# Fitting a nanobody to the active-site face of thioredoxin

The surface around the active-site cysteines of thioredoxin poses a mixed chemical problem. Exposed isoleucine and proline side chains sit between basic residues on one side and loops with accessible backbone groups on the other. A binder covering this patch displaces water from nonpolar, charged and hydrogen-bonding groups all at once.

Target thioredoxin: MAARINEQQFEEKVLKADKPVLVDFYSDTCIPCKRMAGVLGEIEDDYDGKLDVFKINVNYEQGLAGKYEVMSAPTLIYFIHGEQQWRLTGVVKREEITKLVTDI

Starting nanobody (VHH): EVQLVESGGGLVQAGGSLRLFCAASGFTKRILAMAWLRQAPGKRREWVAMIEDDGSTSYADSVKDRFTISRDNAKNTVSLQMNSLKPEDTAIYFCAAEVPSDKGITESDVHWGQGTQVTVSS

This is the structural model for those sequences.
């Protein structure tokens, strides 16, 4: 299961990361977010050592949500060396995500 | 018109049980997941339990082993059996249903009921 991080940890674990990072923006009452967490857990297990997966609670990290213009949950953003590569809004199938991370 | 109607709320003594029901009507698409959330006075709304169309369930830690969610896909109903009730379970309980979307499914694709009051007296 993806670890929840705050703004300080985002700096260290996402912006300064050597490996690619998937970041899942979610909210407390978001039912689709619960389902997305399952998909991301499978991806985290399959890509262990190749990419990291973290989650950000938008109810507590409103500054980060604003900075990345996260307007709905869930929103998944892919980072390489701190730079946003792409984003997906809403729950998608595992294959839609793995198709986009094949450049590892 | 899409509707979710909760029932089964009421007043119960601590240690007692209640069963909540939620009936979904007017849905033209398959309901992917149904859930119960609750909101206590002065608190944020929190999730309680979820059941997906394949039968998978999940629960908030505070209600594990005391609450059981179940679903009848043919009738589009969900229920919540609440055992060993505590005063801290007092809340308005909301039924929610997630439907498919042409885009990725977000929290805006979730329909909510009006809620039913559960009050647990000491």
């Amino acid at each position: 299961m993806a670890a929840r991080i705050n703004e300080q940890q985002f700096e260290e674990k996402v912006l300064k990361a050597d490996k690619p990072v998937l970041v899942d923006f979610y909210s407390d009452t978001c039912i689709p977010c619960k389902r997305m967490a399952g998909v991301l857990g499978e991806i985290e297990d399959d890509y262990d050592g190749k990419l990291d997966v973290f989650k950000i609670n938008v109810n507590y990290e409103q500054g980060l949500a604003g900075k990345y213009e996260v307007m709905s949950a869930p929103t998944l953003i892919y980072f390489i060396h701190g730079e946003q590569q792409w984003r997906l809004t809403g729950v998608v199938k595992r294959e839609e995500i793995t198709k986009l991370v094949t450049d590892i | 018109e899409v509707q979710l109607v909760e029932s089964g709320g009421g007043l119960v003594q601590a240690g007692g049980s209640l069963r909540l029901f939620c009936a979904a009507s007017g849905f033209t698409k398959r309901i992917l997941a149904m859930a119960w959330l609750r909101q206590a006075p002065g608190k944020r709304r929190e999730w309680v339990a979820m059941i997906e169309d394949d039968g998978s369930t999940s629960y908030a830690d505070s209600v594990k082993d005391r609450f059981t969610i179940s679903r009848d896909n043919a009738k589009n109903t969900v229920s919540l059996q609440m055992n060993s009730l505590k005063p801290e379970d007092t809340a308005i309980y909301f039924c929610a249903a997630e439907v498919p979307s042409d885009k990725g499914i977000t929290e805006s694709d979730v329909h909510w009921g009006q809620g039913t009051q559960v009050t647990v007296s000491s």

All structures and outcomes here are computed, and none has been confirmed by experiment. Residues are numbered sequentially along each chain, without an antibody numbering scheme. Each design makes one substitution in the parent sequence, meaning the best nanobody so far.

## CDR1 at the rim

The first design, p.Leu32Trp, enlarges a CDR1 leucine that only grazes target Arg35. The predicted effect is negative. The variant has no reliable pose, so its contacts cannot be read, but an indole may be too bulky for this edge of the site.

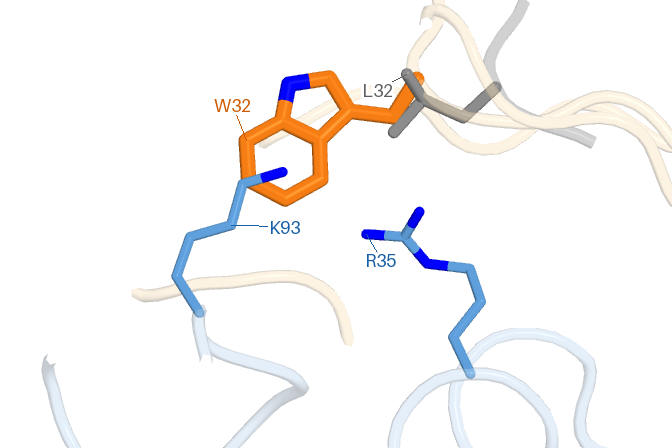
Close-up of p.Leu32Trp, with the old side chain in gray, the new one in orange, and target Arg35 and Lys93 in blue. Here and below, any dashes link polar atoms that lie close in one sampled model; a bond that most other predictions lack is treated as absent in the text.

## Along CDR3

Binder Glu107 hydrogen-bonds to target Ser27, lies against target Cys30 and pairs its backbone with that of target Ala73. Replacing it, in p.Glu107Trp, is predicted to be severely damaging. No convincing complex emerges. Tryptophan cannot accept hydrogen bonds as a carboxylate does, and its bulk probably disturbs the backbone pairing too.

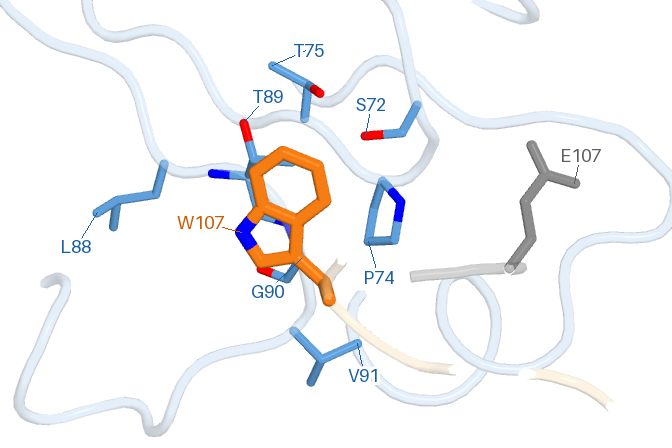
The p.Glu107Trp variant laid onto the parent's pose, with target Ser72, Pro74, Thr75 and Leu88 through Val91.

The substitution p.Lys103Glu reverses the charge of a CDR3 residue that has no persistent contact with thioredoxin. It is predicted to be tolerated, with no real change, and is not kept. The glutamate finds no partner either, which suggests that this position faces solvent.

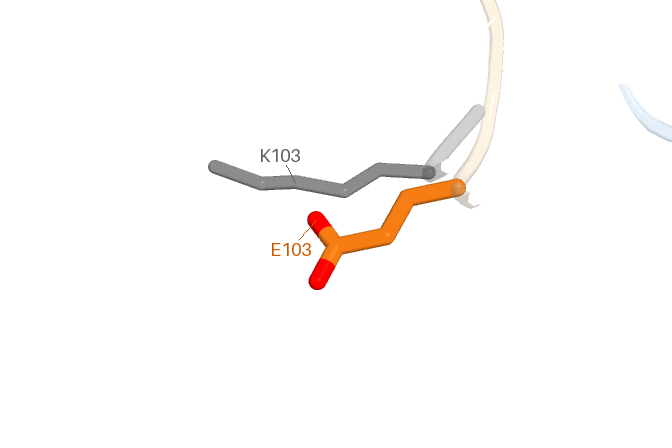
Close-up of p.Lys103Glu, with no target residue near enough to be drawn.

Binder Val110 rests on target Ile31 and Pro32, the nonpolar pair in the active-site helix, and p.Val110Ile lengthens it by one carbon. This design is predicted to bind more weakly. Its placement on the target is uncertain. Since the chemistry hardly changes, I suspect that valine already fills the available space.

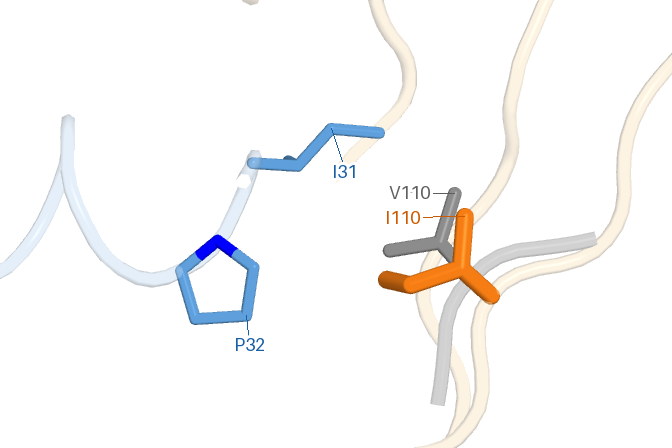
The p.Val110Ile substitution beside target Ile31 and Pro32.

## CDR1 against the active-site helix

In p.Ala33Phe, an aromatic ring goes onto a CDR1 alanine that lightly brushes target Ile31 and Arg35. The substitution is predicted to be damaging. The model offers no dependable arrangement, and the light contact of alanine probably does not signal a cavity large enough for a ring.

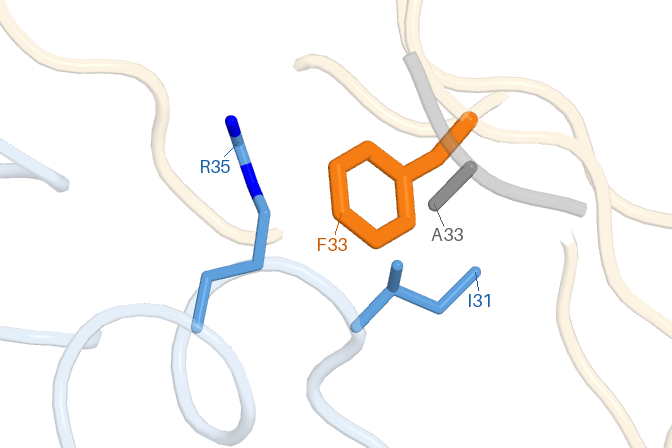
The p.Ala33Phe substitution with target Ile31 and Arg35.

Nearby, the methyl group of binder Ala35 sits directly against target Ile31, and p.Ala35Val makes it a branched side chain. The effect is predicted to be negative, and the binding geometry becomes unclear. The added methyl groups may hold the target isoleucine away from the body of the nanobody.

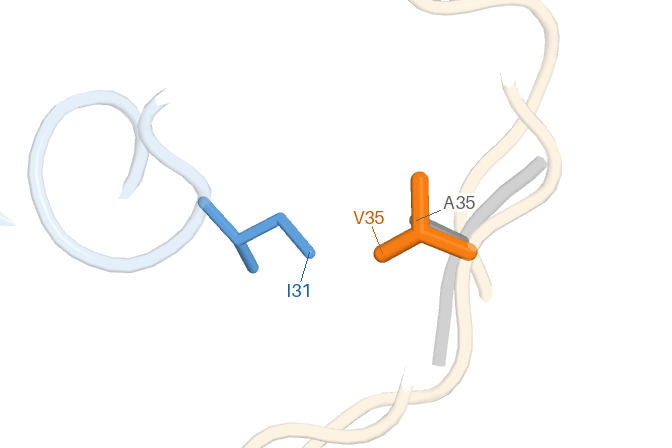
Close-up of p.Ala35Val and target Ile31.

With p.Leu32Ile, the binder leucine that skims target Arg35 becomes its isomer. The predicted effect is neutral, so the parent sequence is still the starting one. Isoleucine makes the same glancing contact. Taken with the tryptophan result, this suggests that size matters more than branching here.

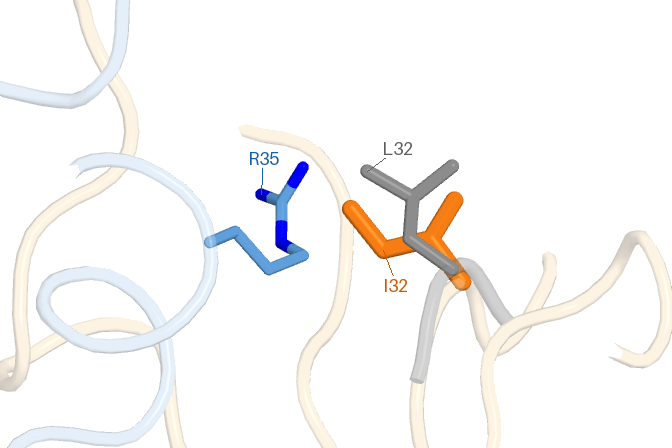
Close-up of p.Leu32Ile and target Arg35.

## CDR3 and CDR2 around the basic patch

The substitution p.Val99Pro alters a residue early in CDR3 that makes no lasting contact with the target. It is predicted to be advantageous, and this design becomes the parent sequence. Proline does not engage the target either, so contacts do not explain the gain. Its ring restricts the backbone and might favor the bound shape of the loop.

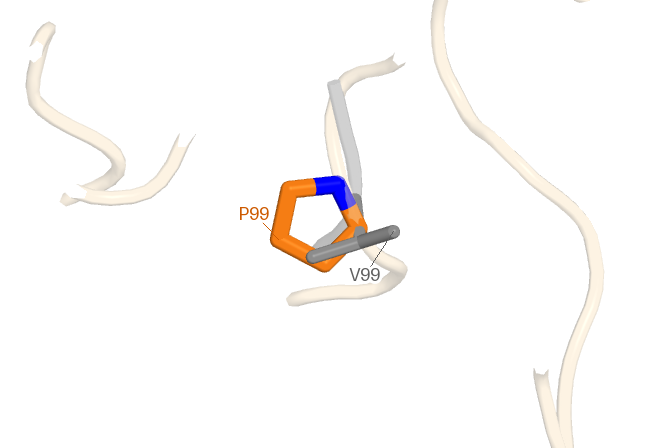
The p.Val99Pro substitution, with no target residue close enough to show.

Binder Ser58, in CDR2, has no regular partner on thioredoxin, and p.Ser58Asp gives it a negative charge. The design is predicted to bind more tightly, and Asp58 is carried forward with Pro99. The aspartate forms a salt bridge with target Lys34, while binder Trp47 gains contact with target Thr29. The likely benefit is a countercharge for a lysine that the nanobody already covers with nonpolar side chains.

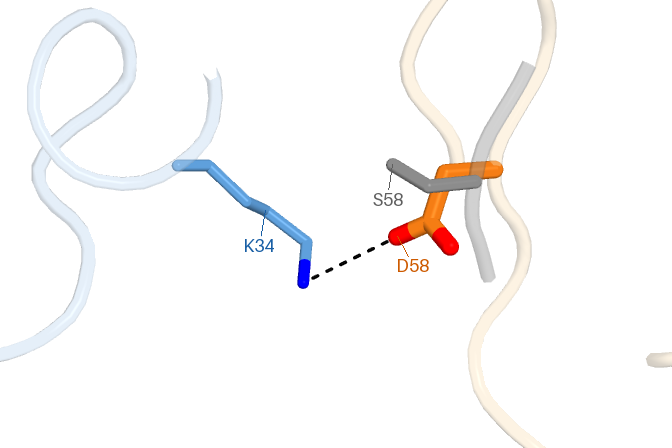
The p.Ser58Asp substitution beside target Lys34.

In CDR3, Glu98 lies across target Ile31, Pro32 and Arg35 and forms a salt bridge with the arginine. Removing its charge with p.Glu98Leu is predicted to be tolerated but brings no advantage, so glutamate stays. Leucine touches the same residues, and binder Glu52 switches from packing against target Arg35 to a salt bridge with it. Preserved packing and a substitute charge partner may together offset the loss.

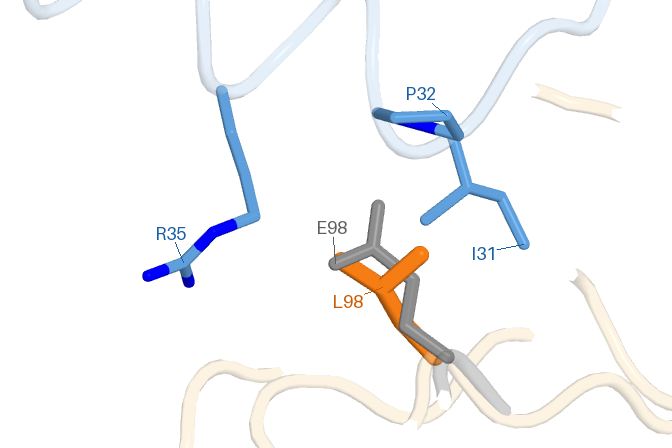
Close-up of p.Glu98Leu with target Ile31, Pro32 and Arg35.

## The middle and base of CDR3

Binder Thr106 contacts target Ser72 in the parent sequence, and p.Thr106Leu makes it larger and nonpolar. Weaker binding is predicted. Leucine keeps that contact and also reaches target Thr89 and Gly90, so the added packing does not account for the result. These small or polar neighbors may offer little reward for a hydrophobic group.

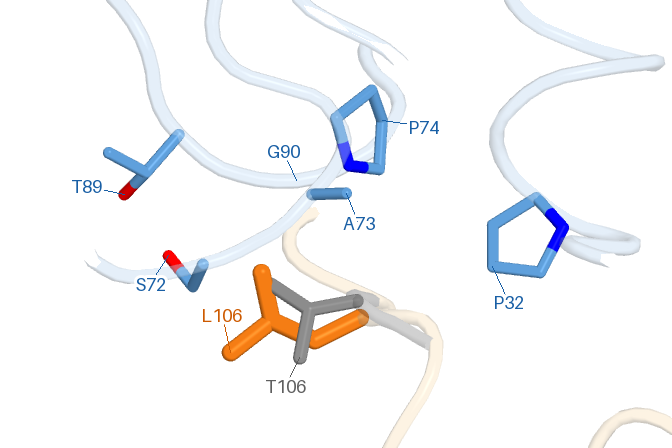
The p.Thr106Leu substitution among target Pro32, Ser72, Ala73, Pro74, Thr89 and Gly90.

At the base of CDR3, p.Ala96Met extends an alanine that just reaches target Ile31. The predicted effect is negative. The new methionine and binder Met50 both meet target Ile31, but binder Val110 loses it. Binder Trp47 also leaves target Thr29, and the salt bridge from binder Asp58 to target Lys34 disappears. The longer side chain seems to gain its contact by shifting the rest of the interface.

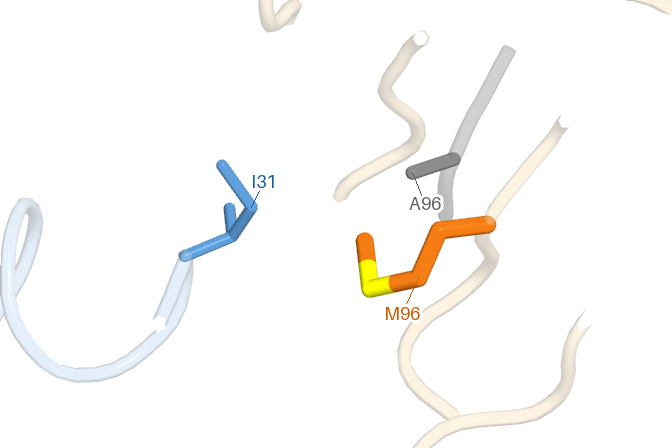
Close-up of p.Ala96Met and target Ile31.

The design p.Thr106Arg puts a long, positively charged side chain in place of the threonine beside target Ser72. This is predicted to be damaging. Arginine touches target Ser72 and Thr89, so again a wider reach does not help. As both leucine and arginine fall short, the compact, β-branched threonine may be supporting the local loop conformation.

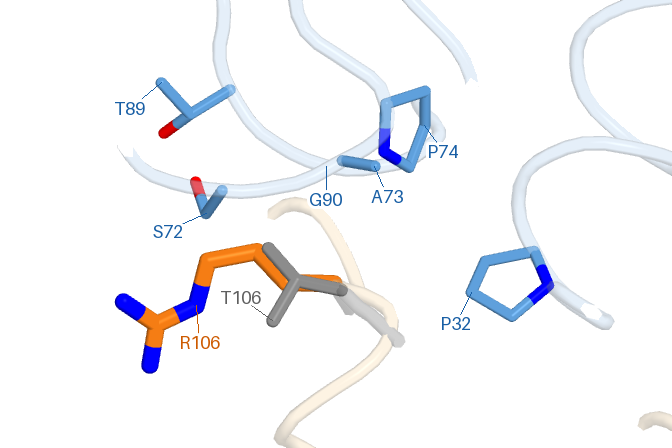
The p.Thr106Arg substitution among target Pro32, Ser72, Ala73, Pro74, Thr89 and Gly90.

In p.Glu98Ile, isoleucine replaces the glutamate that spans target Ile31 and Pro32 and pairs with target Arg35. The design is predicted to bind more weakly. Local packing persists and binder Glu52 takes up the salt bridge, as with leucine. However, although binder Leu37 gains contact with target Ile31, binder Trp47 and Val110 lose it, and Trp47 also parts from target Thr29. Because leucine is tolerated, branching next to the backbone is a likelier cause than the missing charge.

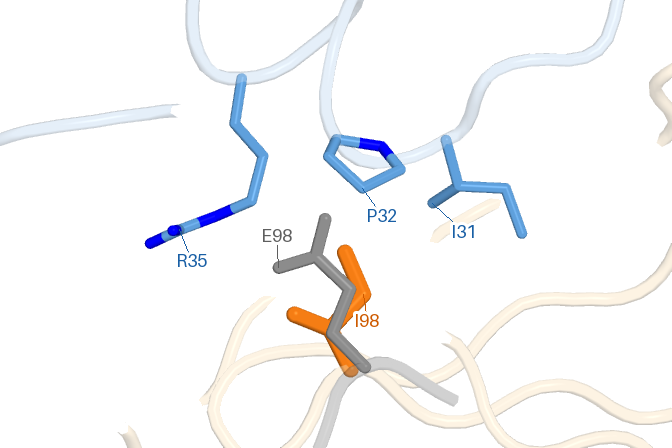
Close-up of p.Glu98Ile with target Ile31, Pro32 and Arg35.

## Around target Ile31 and Pro32

Binder Ile105 leans on target Pro32 and makes a backbone hydrogen bond with target Val91. Making it aromatic, in p.Ile105Phe, has a strongly negative predicted effect. The hydrogen bond survives, but the contact with target Pro32 is lost. The flat ring apparently cannot settle where the smaller aliphatic group does.

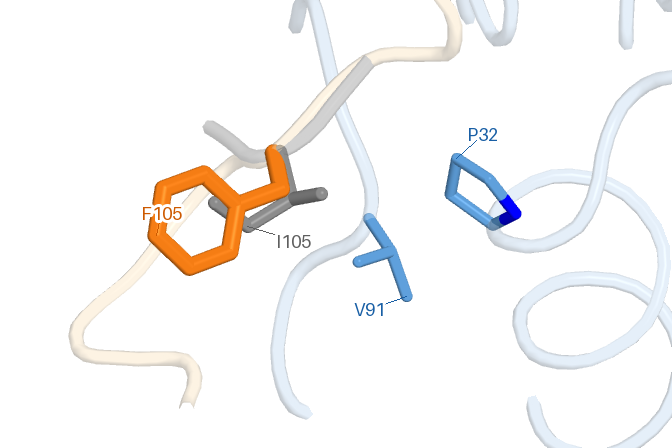
The p.Ile105Phe substitution with target Pro32 and Val91.

The substitution p.Ala96Trp places an indole at the CDR3 base, where alanine only brushes target Ile31. Much weaker binding is predicted, and no trustworthy pose remains. The penalty grows from methionine to tryptophan, as one would expect if space is limited.

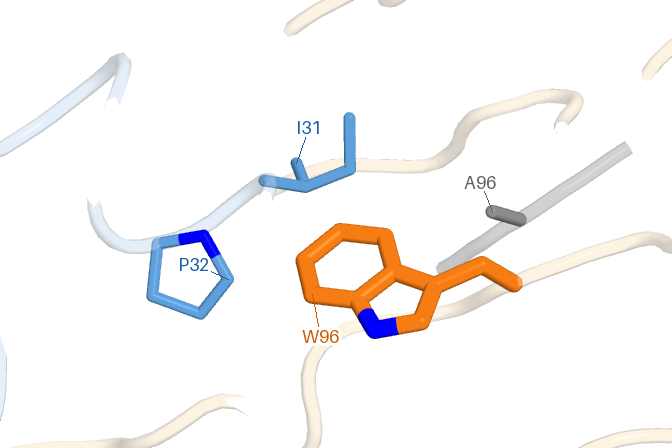
Close-up of p.Ala96Trp with target Ile31 and Pro32.

In CDR1, p.Ala35Phe adds a ring to the alanine that abuts target Ile31. It is predicted to be highly damaging. The nanobody cannot be placed with confidence. Phenylalanine costs more than valine at this position, which again points to crowding around the target isoleucine.

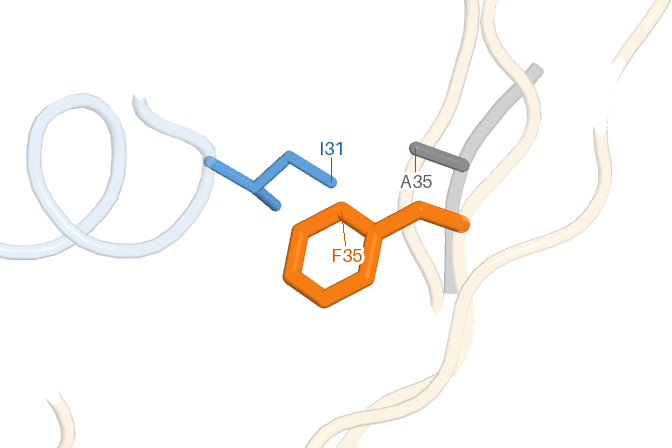
Close-up of p.Ala35Phe and target Ile31.

With p.Ile105Pro, proline replaces the CDR3 isoleucine that touches target Pro32 and bonds to the backbone of target Val91. The predicted effect is positive, and Pro105 joins the parent sequence. Proline keeps both interactions and adds packing against target Val91, while binder Glu52 forms a salt bridge with target Arg35. Having no amide hydrogen, proline must make the backbone bond through its carbonyl. Its compact ring probably fits where phenylalanine does not, and may also stiffen the loop.

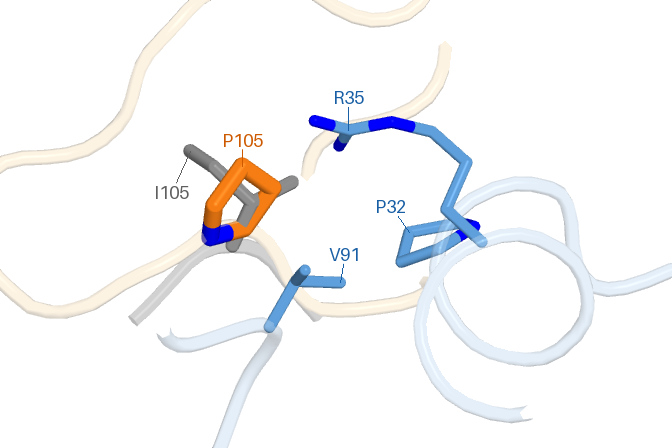
The p.Ile105Pro substitution with target Pro32, Arg35 and Val91.

## Beside target Cys30

The design p.Glu107Ile makes an aliphatic residue of the glutamate that contacts target Cys30 and hydrogen-bonds to target Ser27 and, through its backbone, Ala73. It is predicted to bind far more weakly, and no well-defined complex results. Since both isoleucine and tryptophan fare badly, bulk alone is an unlikely explanation. The reach and hydrogen bonding of glutamate probably matter.

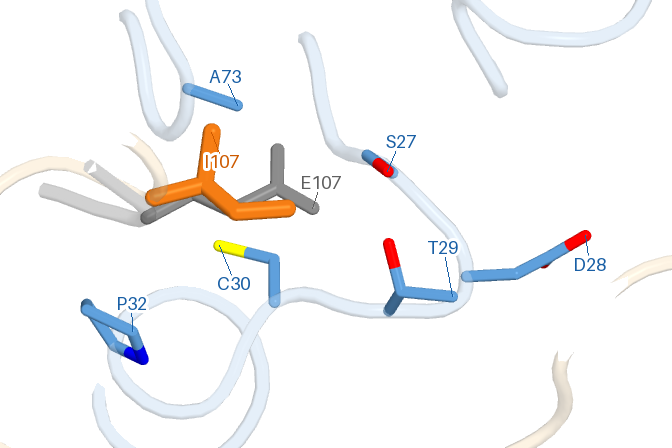
Close-up of p.Glu107Ile with target Ser27, Asp28, Thr29, Cys30, Pro32 and Ala73.

## The interface as a whole

The best design combines p.Ser58Asp, p.Val99Pro and p.Ile105Pro. It is predicted to bind much more tightly than the starting nanobody, although confidence in its modelled interface is only moderate.

Its sequence: EVQLVESGGGLVQAGGSLRLFCAASGFTKRILAMAWLRQAPGKRREWVAMIEDDGSTDYADSVKDRFTISRDNAKNTVSLQMNSLKPEDTAIYFCAAEPPSDKGPTESDVHWGQGTQVTVSS

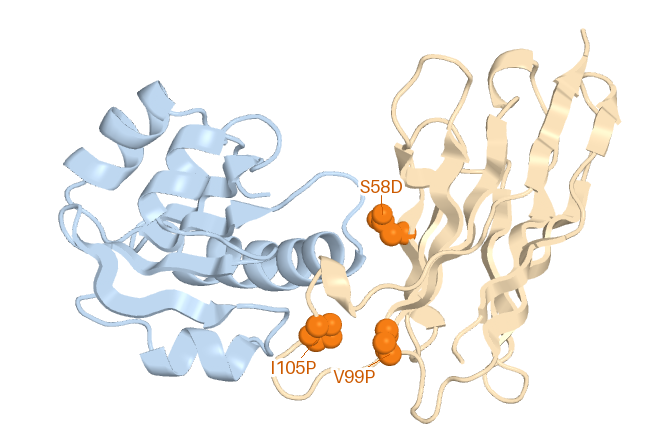
The whole final complex, with thioredoxin in pale blue, the nanobody in pale orange and the side chains that differ from the start as orange spheres.

The predictions favor a close, uncrowded fit around target Ile31 and Pro32. On the binder, that means alanine at positions 33, 35 and 96, valine at 110 and a compact proline at 105. Binder position 98 covers the same pair and accepts glutamate or leucine more readily than isoleucine. CDR3 does best with its backbone bonded to target Ala73 and Val91, with glutamate at 107 reaching target Ser27, threonine at 106 and proline at the noncontacting position 99.

Around this core, the models favor acidic partners for the basic residues of the helix: binder Asp58 for target Lys34, and binder Glu52 or Glu98 for target Arg35. The framework also takes part, though no substitution tests it. Binder Leu37, Arg45 and Trp47 gather around target Thr29, and binder Arg44 pairs with target Asp28 and hydrogen-bonds to target Tyr60.

The changes to avoid are replacing binder Glu107 and adding bulk, especially aromatic bulk, near the active-site helix. On this surface, the predictions reward matched charges and compact, conformationally restricted residues over larger side chains that simply touch more of the target.